Edits to an antibody Fv against the exodeoxyribonuclease 7 small subunit

The target was the exodeoxyribonuclease 7 small subunit from Actinomycetes.

Target sequence: MSTPEPTAEPTQTYEQAREELADVVRRLEAGGLTLEESLALWERGEQLAELCQHWLDRARERLAAAAPTDD

Starting Fv, with heavy (HC) and light (LC) chains each numbered sequentially: VH: QVQLKQSDAELVKPGASVKISCKASGYSITSYALHWVKQKPEQGLDWIGYIILALGTTKYNEKFKDKVTLTADKSSSTASMHLNSLTSEDSAVYFCKRGKLAFEYWGQGTTLTVSS VL: DILMTQSHKFMSTSVGDRVSITCKASQDINIFFAWYQQKPGRSPKVLIYSASSRHTGVPDRFTGSGSGTDFTLTISNVQSEDLTDYFCQQKFSYPLTFGVGTKLELK

Predicted starting complex, target first:
């Protein structure tokens, strides 16, 4: 029995991260949160935006690898 | 083009206070935190805290919470860092930075020298 | 606080070589990790964000890899301008923390 190696890939898909980010935005806009709750939610939103960008970067890399390089 | 322009170098005496500013241009400030980082000569980087310019909301590294106050002026897109009760340990280069991922930008740094 | 450890403060190499700089996090930080380059008297410049993505304008010879706790910056075909300081940073939890740096020197 062996331990799996750490992966470079996030566990959430682009769609999952984007949907959670939309929810974070809705909750921040609705108001009624304490300062602490708002900061935690904003910080989670920053992470989700990074996950979304990671998946977009991966998609761009896959498209570039499938096409002839321009040189 | 996104630019972060910091105020000029400061030479101050121990016990004084100083304000270091960071003016942002070329982007909307509402979505991003502006972070402050301290670098002493021959040493690494210490994260000081952030401010969300549109909201004025701040978070501080506990190490700096009694030394530093972060403020923002939304109308001028300028953030400021106020350091109080200066000692020689506060002599450093201070950076503001904003954005993340492919769009991270740093100010040029502000050198603070605290000398008697 | 999450400790970021760069095991080598100094590394020697030659122009044209391949070198790898490592950084370990004291806990799993997923991909919320960046590499910075800093030349004397200048601001840090982000090279790699999200563990493996190159920032705008960063040459292909810079490659970031790893996730979780073990991260590597690989510089292929080292150039003379690459002989400077490199810092890692975690962006997973506050306070944000940096490694102490690795200085890449001419052998």
């Amino acid at each position: 029995m062996s331990t799996p190696e750490p992966t470079a890939e996030p566990t959430q898909t682009y769609e999952q991260a984007r949907e959670e980010l939309a929810d974070v935005v809705r909750r921040l806009e609705a108001g009624g949160l304490t300062l602490e709750e708002s900061l935690a939610l904003w910080e989670r939103g920053e992470q989700l935006a990074e996950l979304c960008q990671h998946w977009l970067d991966r998609a761009r890399e896959r498209l570039a690898a499938a096409a002839p390089t321009d040189d | 083009q996104v630019q972060l322009k910091q105020s000029d170098a400061e030479l101050v005496k121990p016990g004084a206070s100083v304000k270091i500013s960071c003016k942002a241009s070329g982007y909307s400030i509402t979505s991003y935190a502006l972070h402050w980082v301290k670098q002493k000569p021959e040493q690494g980087l210490d994260w000081i805290g952030y401010i969300i310019l549109a909201l004025g909301t701040t978070k501080y590294n506990e190490k700096f919470k009694d030394k530093v106050t972060l403020t923002a002026d939304k109308s001028s897109s300028t953030a400021s860092m106020h350091l109080n009760s200066l000692t020689s340990e506060d002599s450093a280069v201070y950076f503001c930075k904003r954005g993340k991922l492919a769009f991270e930008y740093w100010g040029q740094g502000t050198t603070l020298t605290v000398s008697s | 606080d999450i400790l970021m450890t760069q095991s080598h403060k100094f590394m020697s190499t030659s122009v044209g070589d391949r070198v790898s700089i490592t950084c370990k996090a004291s806990q799993d930080i997923n991909i919320f990790f960046a590499w910075y380059q800093q030349k004397p008297g200048r601001s840090p410049k982000v090279l790699i964000y999200s563990a493996s993505s190159r920032h705008t304008g960063v040459p292909d010879r810079f490659t970031g890899s790893g996730s979780g706790t073990d991260f590597t910056l690989t510089i292929s075909n080292v150039q003379s301008e690459d002989l400077t300081d490199y810092f890692c940073q975690q962006k997973f939890s506050y306070p944000l923390t940096f490694g102490v740096g690795t200085k890449l020197e001419l052998k």

All structures and effects on binding described here were computed by a structure prediction model, and none was measured in a laboratory.

1. HC Thr57Glu + HC Leu101His was predicted to destabilize the complex relative to the starting design. The edits put an acid in CDR-H2 and replaced an aliphatic side chain in CDR-H3 with a polar ring. Neither design could be placed reliably on the target, so contacts could not explain the difference. The starting design remained the running best.

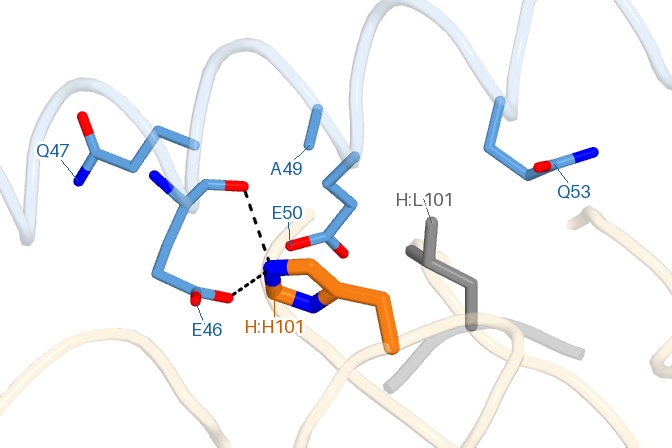
HC Leu101His, with the old side chain in gray, the new one in orange and target residues including Glu46, Glu50 and Gln53 in blue. The close-ups each come from a single predicted structure, whose polar contacts are dashed; the description keeps to bonds found in a majority of the models.

2. HC Lys100Arg + LC Ser50Thr was predicted to stabilize the complex greatly. The Fv now took up a defined position, with LC Thr50 in CDR-L2 lying against target Glu50 and His54 and hydrogen-bonding to the histidine. Threonine keeps serine's hydroxyl and adds a methyl group, which may have improved the fit against the helix. HC Arg100 in CDR-H3 made no persistent target contact, although an indirect contribution could not be excluded. This mutant became the running best.

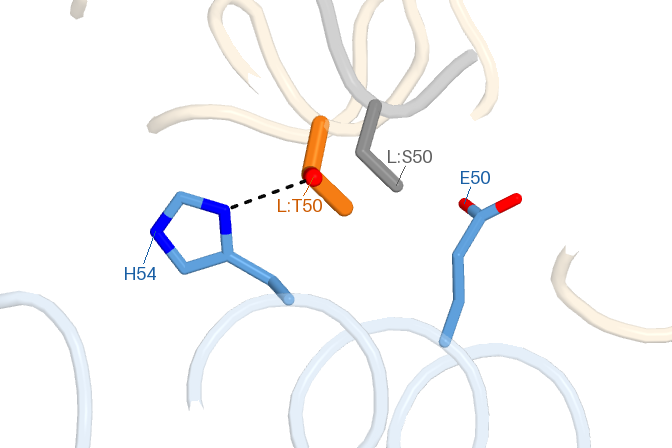
LC Ser50Thr beside target Glu50 and His54.

3. For HC Ile52Met + LC Tyr49Val, the prediction was a large destabilization. HC Ile52 in CDR-H2 had rested against target Trp42, while the framework residue LC Tyr49 had covered target Glu50 and Gln53 and hydrogen-bonded to Asp57. The mutant had no dependable binding mode. Valine lacks both the reach and the hydroxyl of tyrosine, a plausible cause, though the more flexible methionine may also have contributed.

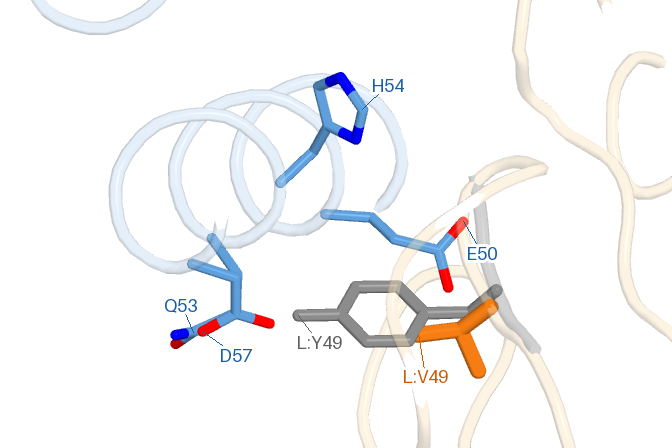
LC Tyr49Val, laid onto the earlier design's pose, with target Glu50, Gln53, His54 and Asp57.

4. HC Ala33Tyr + LC Ile31Glu was predicted to destabilize the complex severely, and its orientation became uncertain. HC Ala33 in CDR-H1 had only grazed target Trp42 and Glu46, and LC Ile31 in CDR-L1 had leaned on target Thr11 and His54. A tyrosine may have been too large for the first site, or a carboxylate unsuited to the packing role of the second.

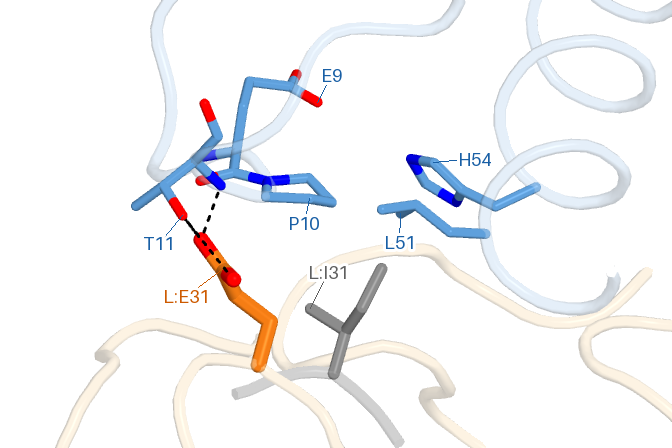
LC Ile31Glu among target Glu9, Pro10, Thr11, Leu51 and His54.

5. With LC Asn30Asp + LC Lys91Asp, the modelled complex was strongly destabilized. LC Asn30 in CDR-L1 had hydrogen-bonded to target Thr11, and LC Lys91 in CDR-L3 had formed a salt bridge with target Glu50. No reliable arrangement emerged for the mutant. Both edits brought negative charge toward an acidic surface, and repulsion between LC Asp91 and target Glu50 was a reasonable inference.

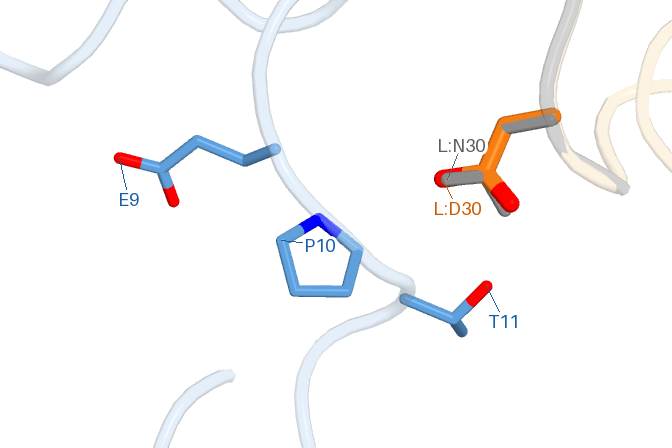
LC Asn30Asp, superimposed on the earlier design's pose, near target Glu9, Pro10 and Thr11.

6. A large destabilization was predicted for LC Ile31Trp + LC Ser53Leu. In the running best, LC Ile31 contacted target Thr11 and His54, and LC Ser53 in CDR-L2 hydrogen-bonded to the same histidine. The mutant could not be positioned with confidence. Leucine has no hydroxyl to offer, and the indole may have crowded the space between the target's N-terminal loop and helix.

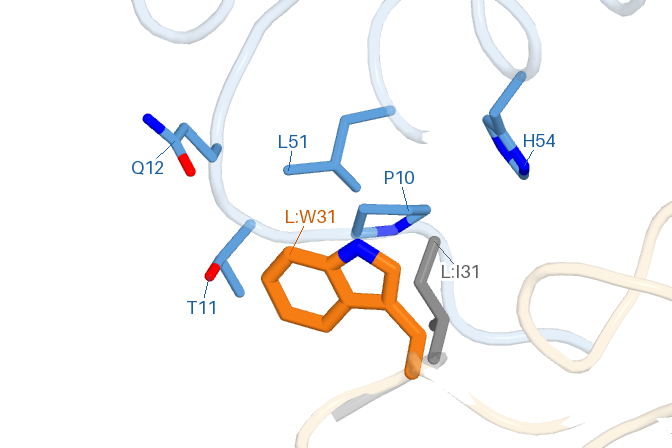
LC Ile31Trp with target Pro10, Thr11, Gln12, Leu51 and His54.

7. HC Glu104Asp + LC Phe92His left the predicted stability essentially unchanged. Neither acid at HC position 104 in CDR-H3 engaged the target consistently. LC residue 92 in CDR-L3 hydrogen-bonded to target Gln47 through its backbone, which probably explained why the bond survived a change of ring. LC Asp28 gained a hydrogen bond to the backbone of target Glu9, without evident net benefit, and the edits were not kept.

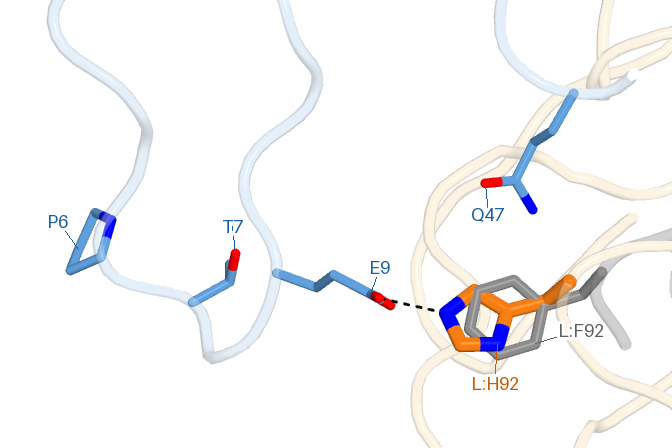
LC Phe92His near target Pro6, Thr7, Glu9 and Gln47.

8. The mutant HC Ser31Trp + LC Phe32Thr was predicted to destabilize the complex greatly. HC Ser31 in CDR-H1 had just reached target Trp42, whereas LC Phe32 in CDR-L1 had lain across target Gln47 and Leu51. The mutant's placement was unresolved. Threonine probably could not replace the broad face of the phenyl ring, and the added bulk on HC may have compounded the loss.

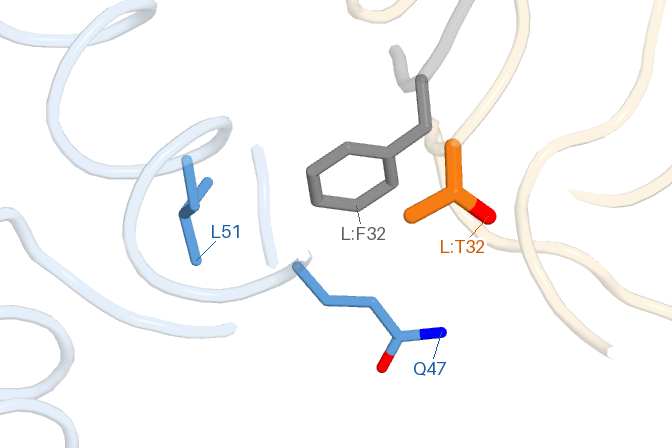
LC Phe32Thr beside target Gln47 and Leu51.

9. HC Tyr50Arg + LC Ser52Ala sharply destabilized the predicted complex, leaving no clear binding geometry. HC Tyr50 in CDR-H2 had packed against target Leu39 and Glu43 and hydrogen-bonded to the latter, while LC Ser52 in CDR-L2 had merely brushed target His54 and Arg58. Losing the tyrosine was thus the likelier cause. Arginine can pair with a glutamate, but may be a poor substitute for a ring that also covers a leucine.

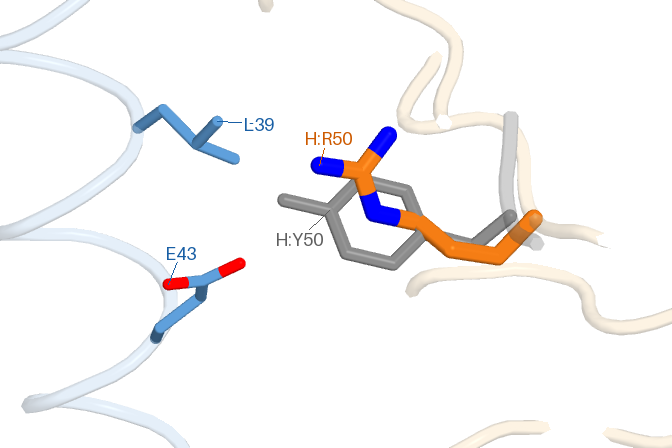
HC Tyr50Arg with target Leu39 and Glu43.

10. HC Ser31Asn + LC Lys91Arg was predicted to be roughly neutral. HC Asn31 stayed at the fringe of target Trp42, as the serine had, and LC Arg91 preserved the salt bridge to target Glu50. Each edit conserved both the character of the side chain and its contact, consistent with the lack of effect. The running best was retained.

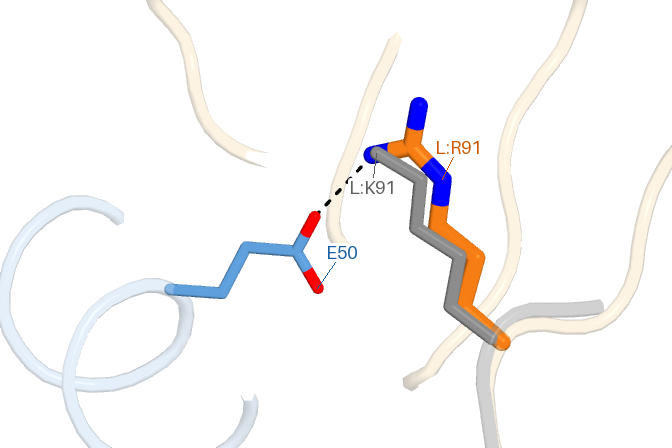
LC Lys91Arg beside target Glu50.

11. For LC Ser53Asp + LC Tyr94Trp, strong destabilization was predicted. LC Ser53 had hydrogen-bonded to target His54, and LC Tyr94 in CDR-L3 had rested on target Glu43. The mutant's contacts could not be assigned reliably. An aspartate might have been repelled by nearby target Asp57, or the larger indole might not have fitted the tyrosine's site.

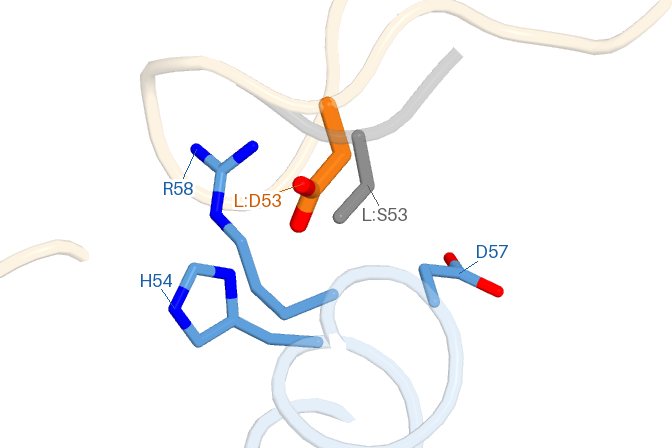
LC Ser53Asp near target His54, Asp57 and Arg58.

12. HC Ile52Val + HC Thr57Leu was predicted to stabilize the complex. Within CDR-H2, the smaller Val52 kept the contact with target Trp42, and Leu57 lay against target Ser38 and Leu39, whereas threonine had touched Leu35 and Leu39. HC Ala33 and HC Tyr50 also gained packing against target Trp42, as did HC Lys59 against target Leu39. Together the edits seemed to seat HC more closely on this largely hydrophobic patch, and both entered the running best.

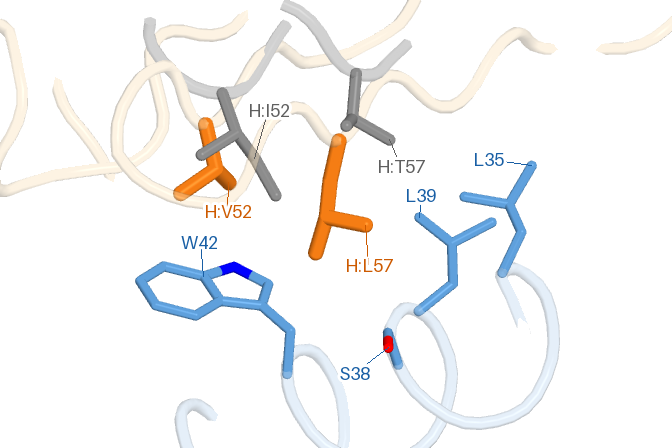
HC Thr57Leu and HC Ile52Val with target Leu35, Ser38, Leu39 and Trp42.

13. LC Ser53Pro + LC Phe92Met was predicted to destabilize the complex. LC Pro53 touched target His54 and Asp57 but lacked the serine's hydrogen bond, while LC Met92 kept the backbone bond to target Gln47. LC Tyr94 gained a hydrogen bond to target Glu46, but LC Asn30 lost one to the backbone of target Glu9, and LC Ile31 parted from target Thr11. The missing hydroxyl or proline's constraint on CDR-L2 may have been responsible, although neither edit was tried alone.

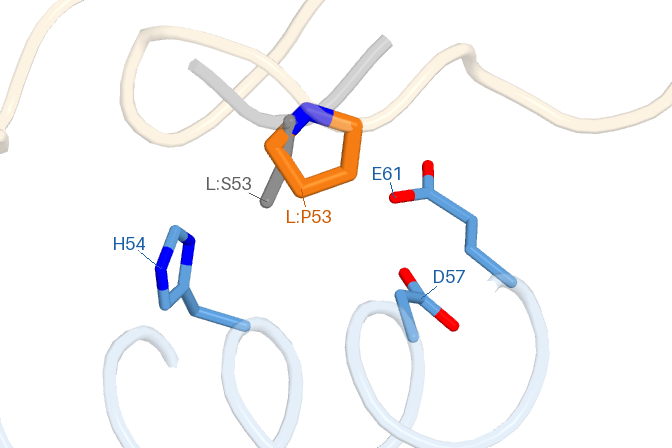
LC Ser53Pro beside target His54, Asp57 and Glu61.

14. Stabilization was predicted for HC His35Tyr + HC Ala102Lys + LC Ser52Arg + LC Lys91Ala. HC Tyr35 in CDR-H1 hydrogen-bonded to target Glu46, which histidine had scarcely reached, and HC Lys102 in CDR-H3 kept the alanine's contact with target Gln53. LC Arg52 formed a salt bridge with target Glu61 while lying against the like-charged Arg58. LC Ala91 gave up the salt bridge to target Glu50, which was evidently dispensable in this setting. Elsewhere, HC Arg100 gained a salt bridge to target Glu46, HC Leu55 reached target Leu28, and LC Ile31 shifted from target Thr11 to Pro10, while LC Asn30 lost its hydrogen bonds to that loop. The new helix contacts may have outweighed the losses, but no single edit could be credited. All four were carried into the running best.

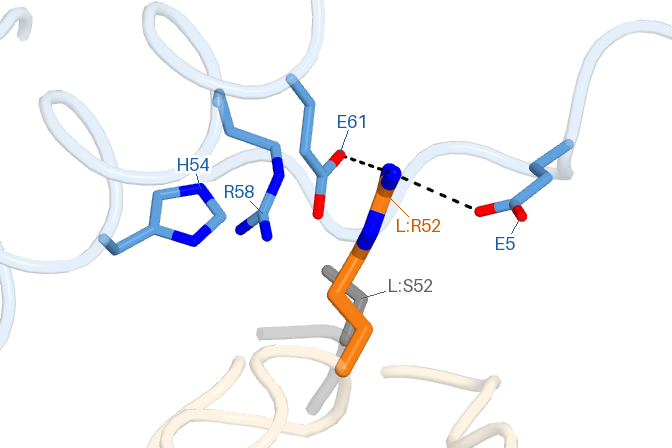
LC Ser52Arg with target Glu5, His54, Arg58 and Glu61.

15. HC Arg100Glu + LC Ser53Arg + LC Phe92Trp + LC Tyr94Arg was predicted to destabilize the complex severely, and gave no trustworthy docking. By this stage HC Arg100 had bridged target Glu46 and Glu50, so reversing its charge probably turned attraction into repulsion. The other edits also put hydrogen bonds at risk: from LC Ser53 to target Asp57 and Arg58, from LC Tyr94 to target Glu46, and from the LC Phe92 backbone to target Gln47.

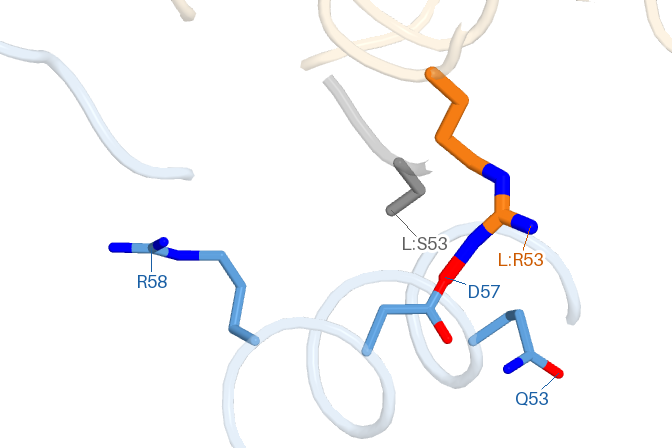
LC Ser53Arg near target Gln53, Asp57 and Arg58.

16. With LC Ile31Val + LC Ser53Gly, the computed complex was destabilized. LC Val31 preserved the contacts with target Pro10 and His54, but LC Gly53 only skimmed target Asp57 and lost the serine's hydrogen bonds to Asp57 and Arg58. Across the interface, HC Leu55 also lost contact with target Leu28. Removal of the serine hydroxyl offered the most direct explanation.

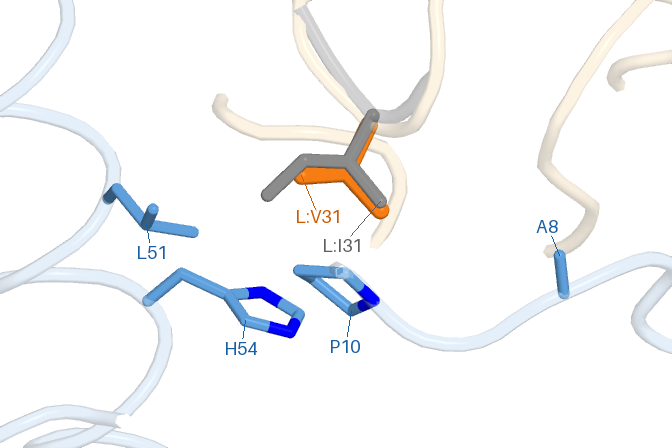
LC Ile31Val among target Ala8, Pro10, Leu51 and His54.

17. HC Tyr35Lys + LC Ile31Asn brought a large predicted destabilization. HC Tyr35 had hydrogen-bonded to target Glu46, and LC Ile31 had nestled against target Pro10 and His54. The mutant settled into no definite orientation. Despite its complementary charge, a flexible lysine may not have replaced a hydroxyl held on a rigid ring, and asparagine would offer the proline less nonpolar surface.

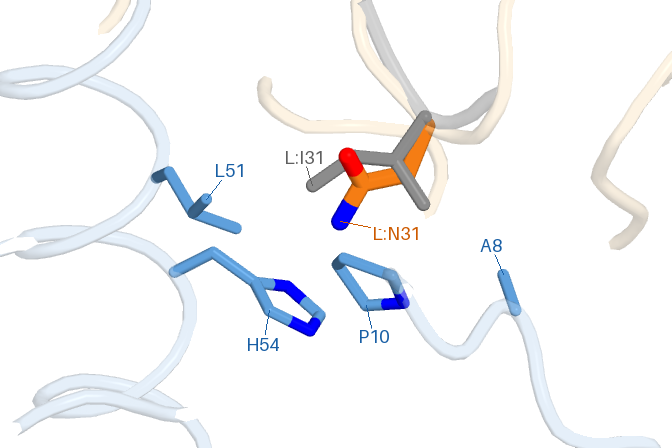
LC Ile31Asn, overlaid on the earlier design's pose, with target Ala8, Pro10, Leu51 and His54.

18. HC Tyr50Ser + HC Phe103Leu + LC Ala91Ile + LC Tyr94Thr was predicted to destabilize the complex greatly. HC Ser50 kept none of the tyrosine's contacts with target Leu39, Trp42 and Glu43, and HC Leu57 also left Trp42. LC Thr94 hardly reached target Glu43 and lacked the hydrogen bond to Glu46. The other changes were smaller: HC Leu103 in CDR-H3 lost a marginal contact with target Gln53, and LC Ile91, like alanine, only grazed target Glu50. Shortening the two tyrosines was therefore the probable cause, and the running best stood.

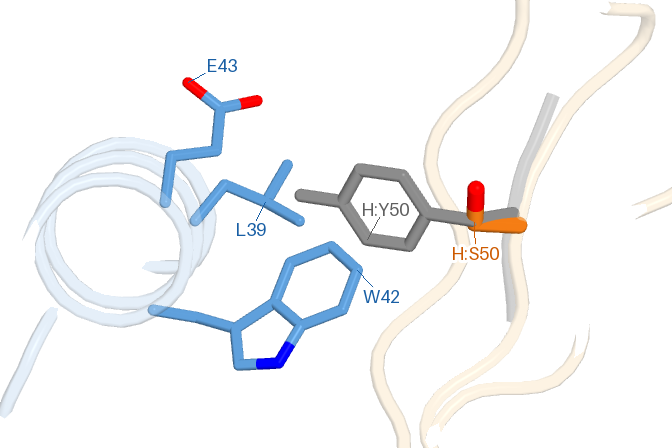
HC Tyr50Ser beside target Leu39, Trp42 and Glu43.

The best design overall was mutant 14, predicted to form a far more stable complex than the starting Fv, with a confidently modelled interface. It carried His35Tyr + Ile52Val + Thr57Leu + Lys100Arg + Ala102Lys on HC and Ser50Thr + Ser52Arg + Lys91Ala on LC.

Final sequence: VH: QVQLKQSDAELVKPGASVKISCKASGYSITSYALYWVKQKPEQGLDWIGYIVLALGLTKYNEKFKDKVTLTADKSSSTASMHLNSLTSEDSAVYFCKRGRLKFEYWGQGTTLTVSS VL: DILMTQSHKFMSTSVGDRVSITCKASQDINIFFAWYQQKPGRSPKVLIYTARSRHTGVPDRFTGSGSGTDFTLTISNVQSEDLTDYFCQQAFSYPLTFGVGTKLELK

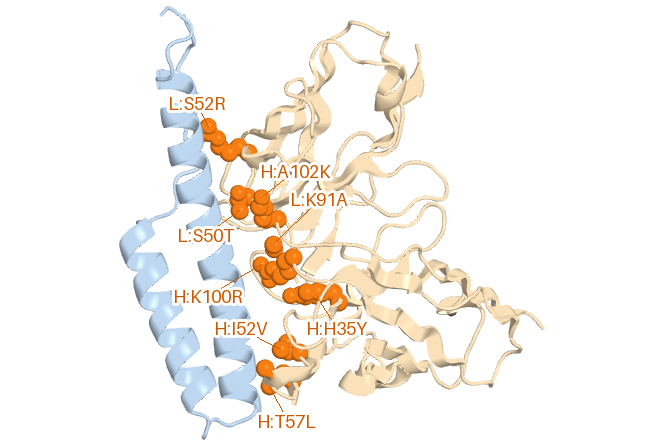
The whole final complex, with the target in pale blue, the binder in pale orange and side chains that differ from the start as orange spheres.

The predictions favored a binder that matched three stretches of the target's helical surface, although edits always came in groups and individual preferences were inferred. The hydrophobic patch of target Leu28, Leu39 and Trp42 suited aliphatic side chains, namely HC Ala33, Val52, Leu55 and Leu57, together with the ring of HC Tyr50.

The acidic stripe of target Glu43, Glu46 and Glu50 suited hydrogen-bond donors and well-placed positive charges. HC Tyr35, HC Tyr50 and LC Tyr94 supplied hydrogen bonds, and HC Lys59 and Arg100 supplied salt bridges, with HC Leu101 and LC Phe32 packing alongside.

From target Gln53 to Glu61, the favored partners were LC Tyr49, the small hydroxyl-bearing LC Thr50 and Ser53, and LC Arg52, long enough to reach target Glu61. LC Ile31 provided a nonpolar contact with target Pro10 and His54. There was more latitude at LC position 91, which accepted lysine, arginine or alanine, and at LC position 92, which bonded through its backbone.

The predictions argued against mutants that placed acids opposite the acidic stripe, shortened the interface aromatics, replaced LC Ser53, or made LC position 31 polar or bulky. Positive charge alone appeared insufficient, since every mutant that traded an interface tyrosine for lysine or arginine was predicted to destabilize the complex greatly.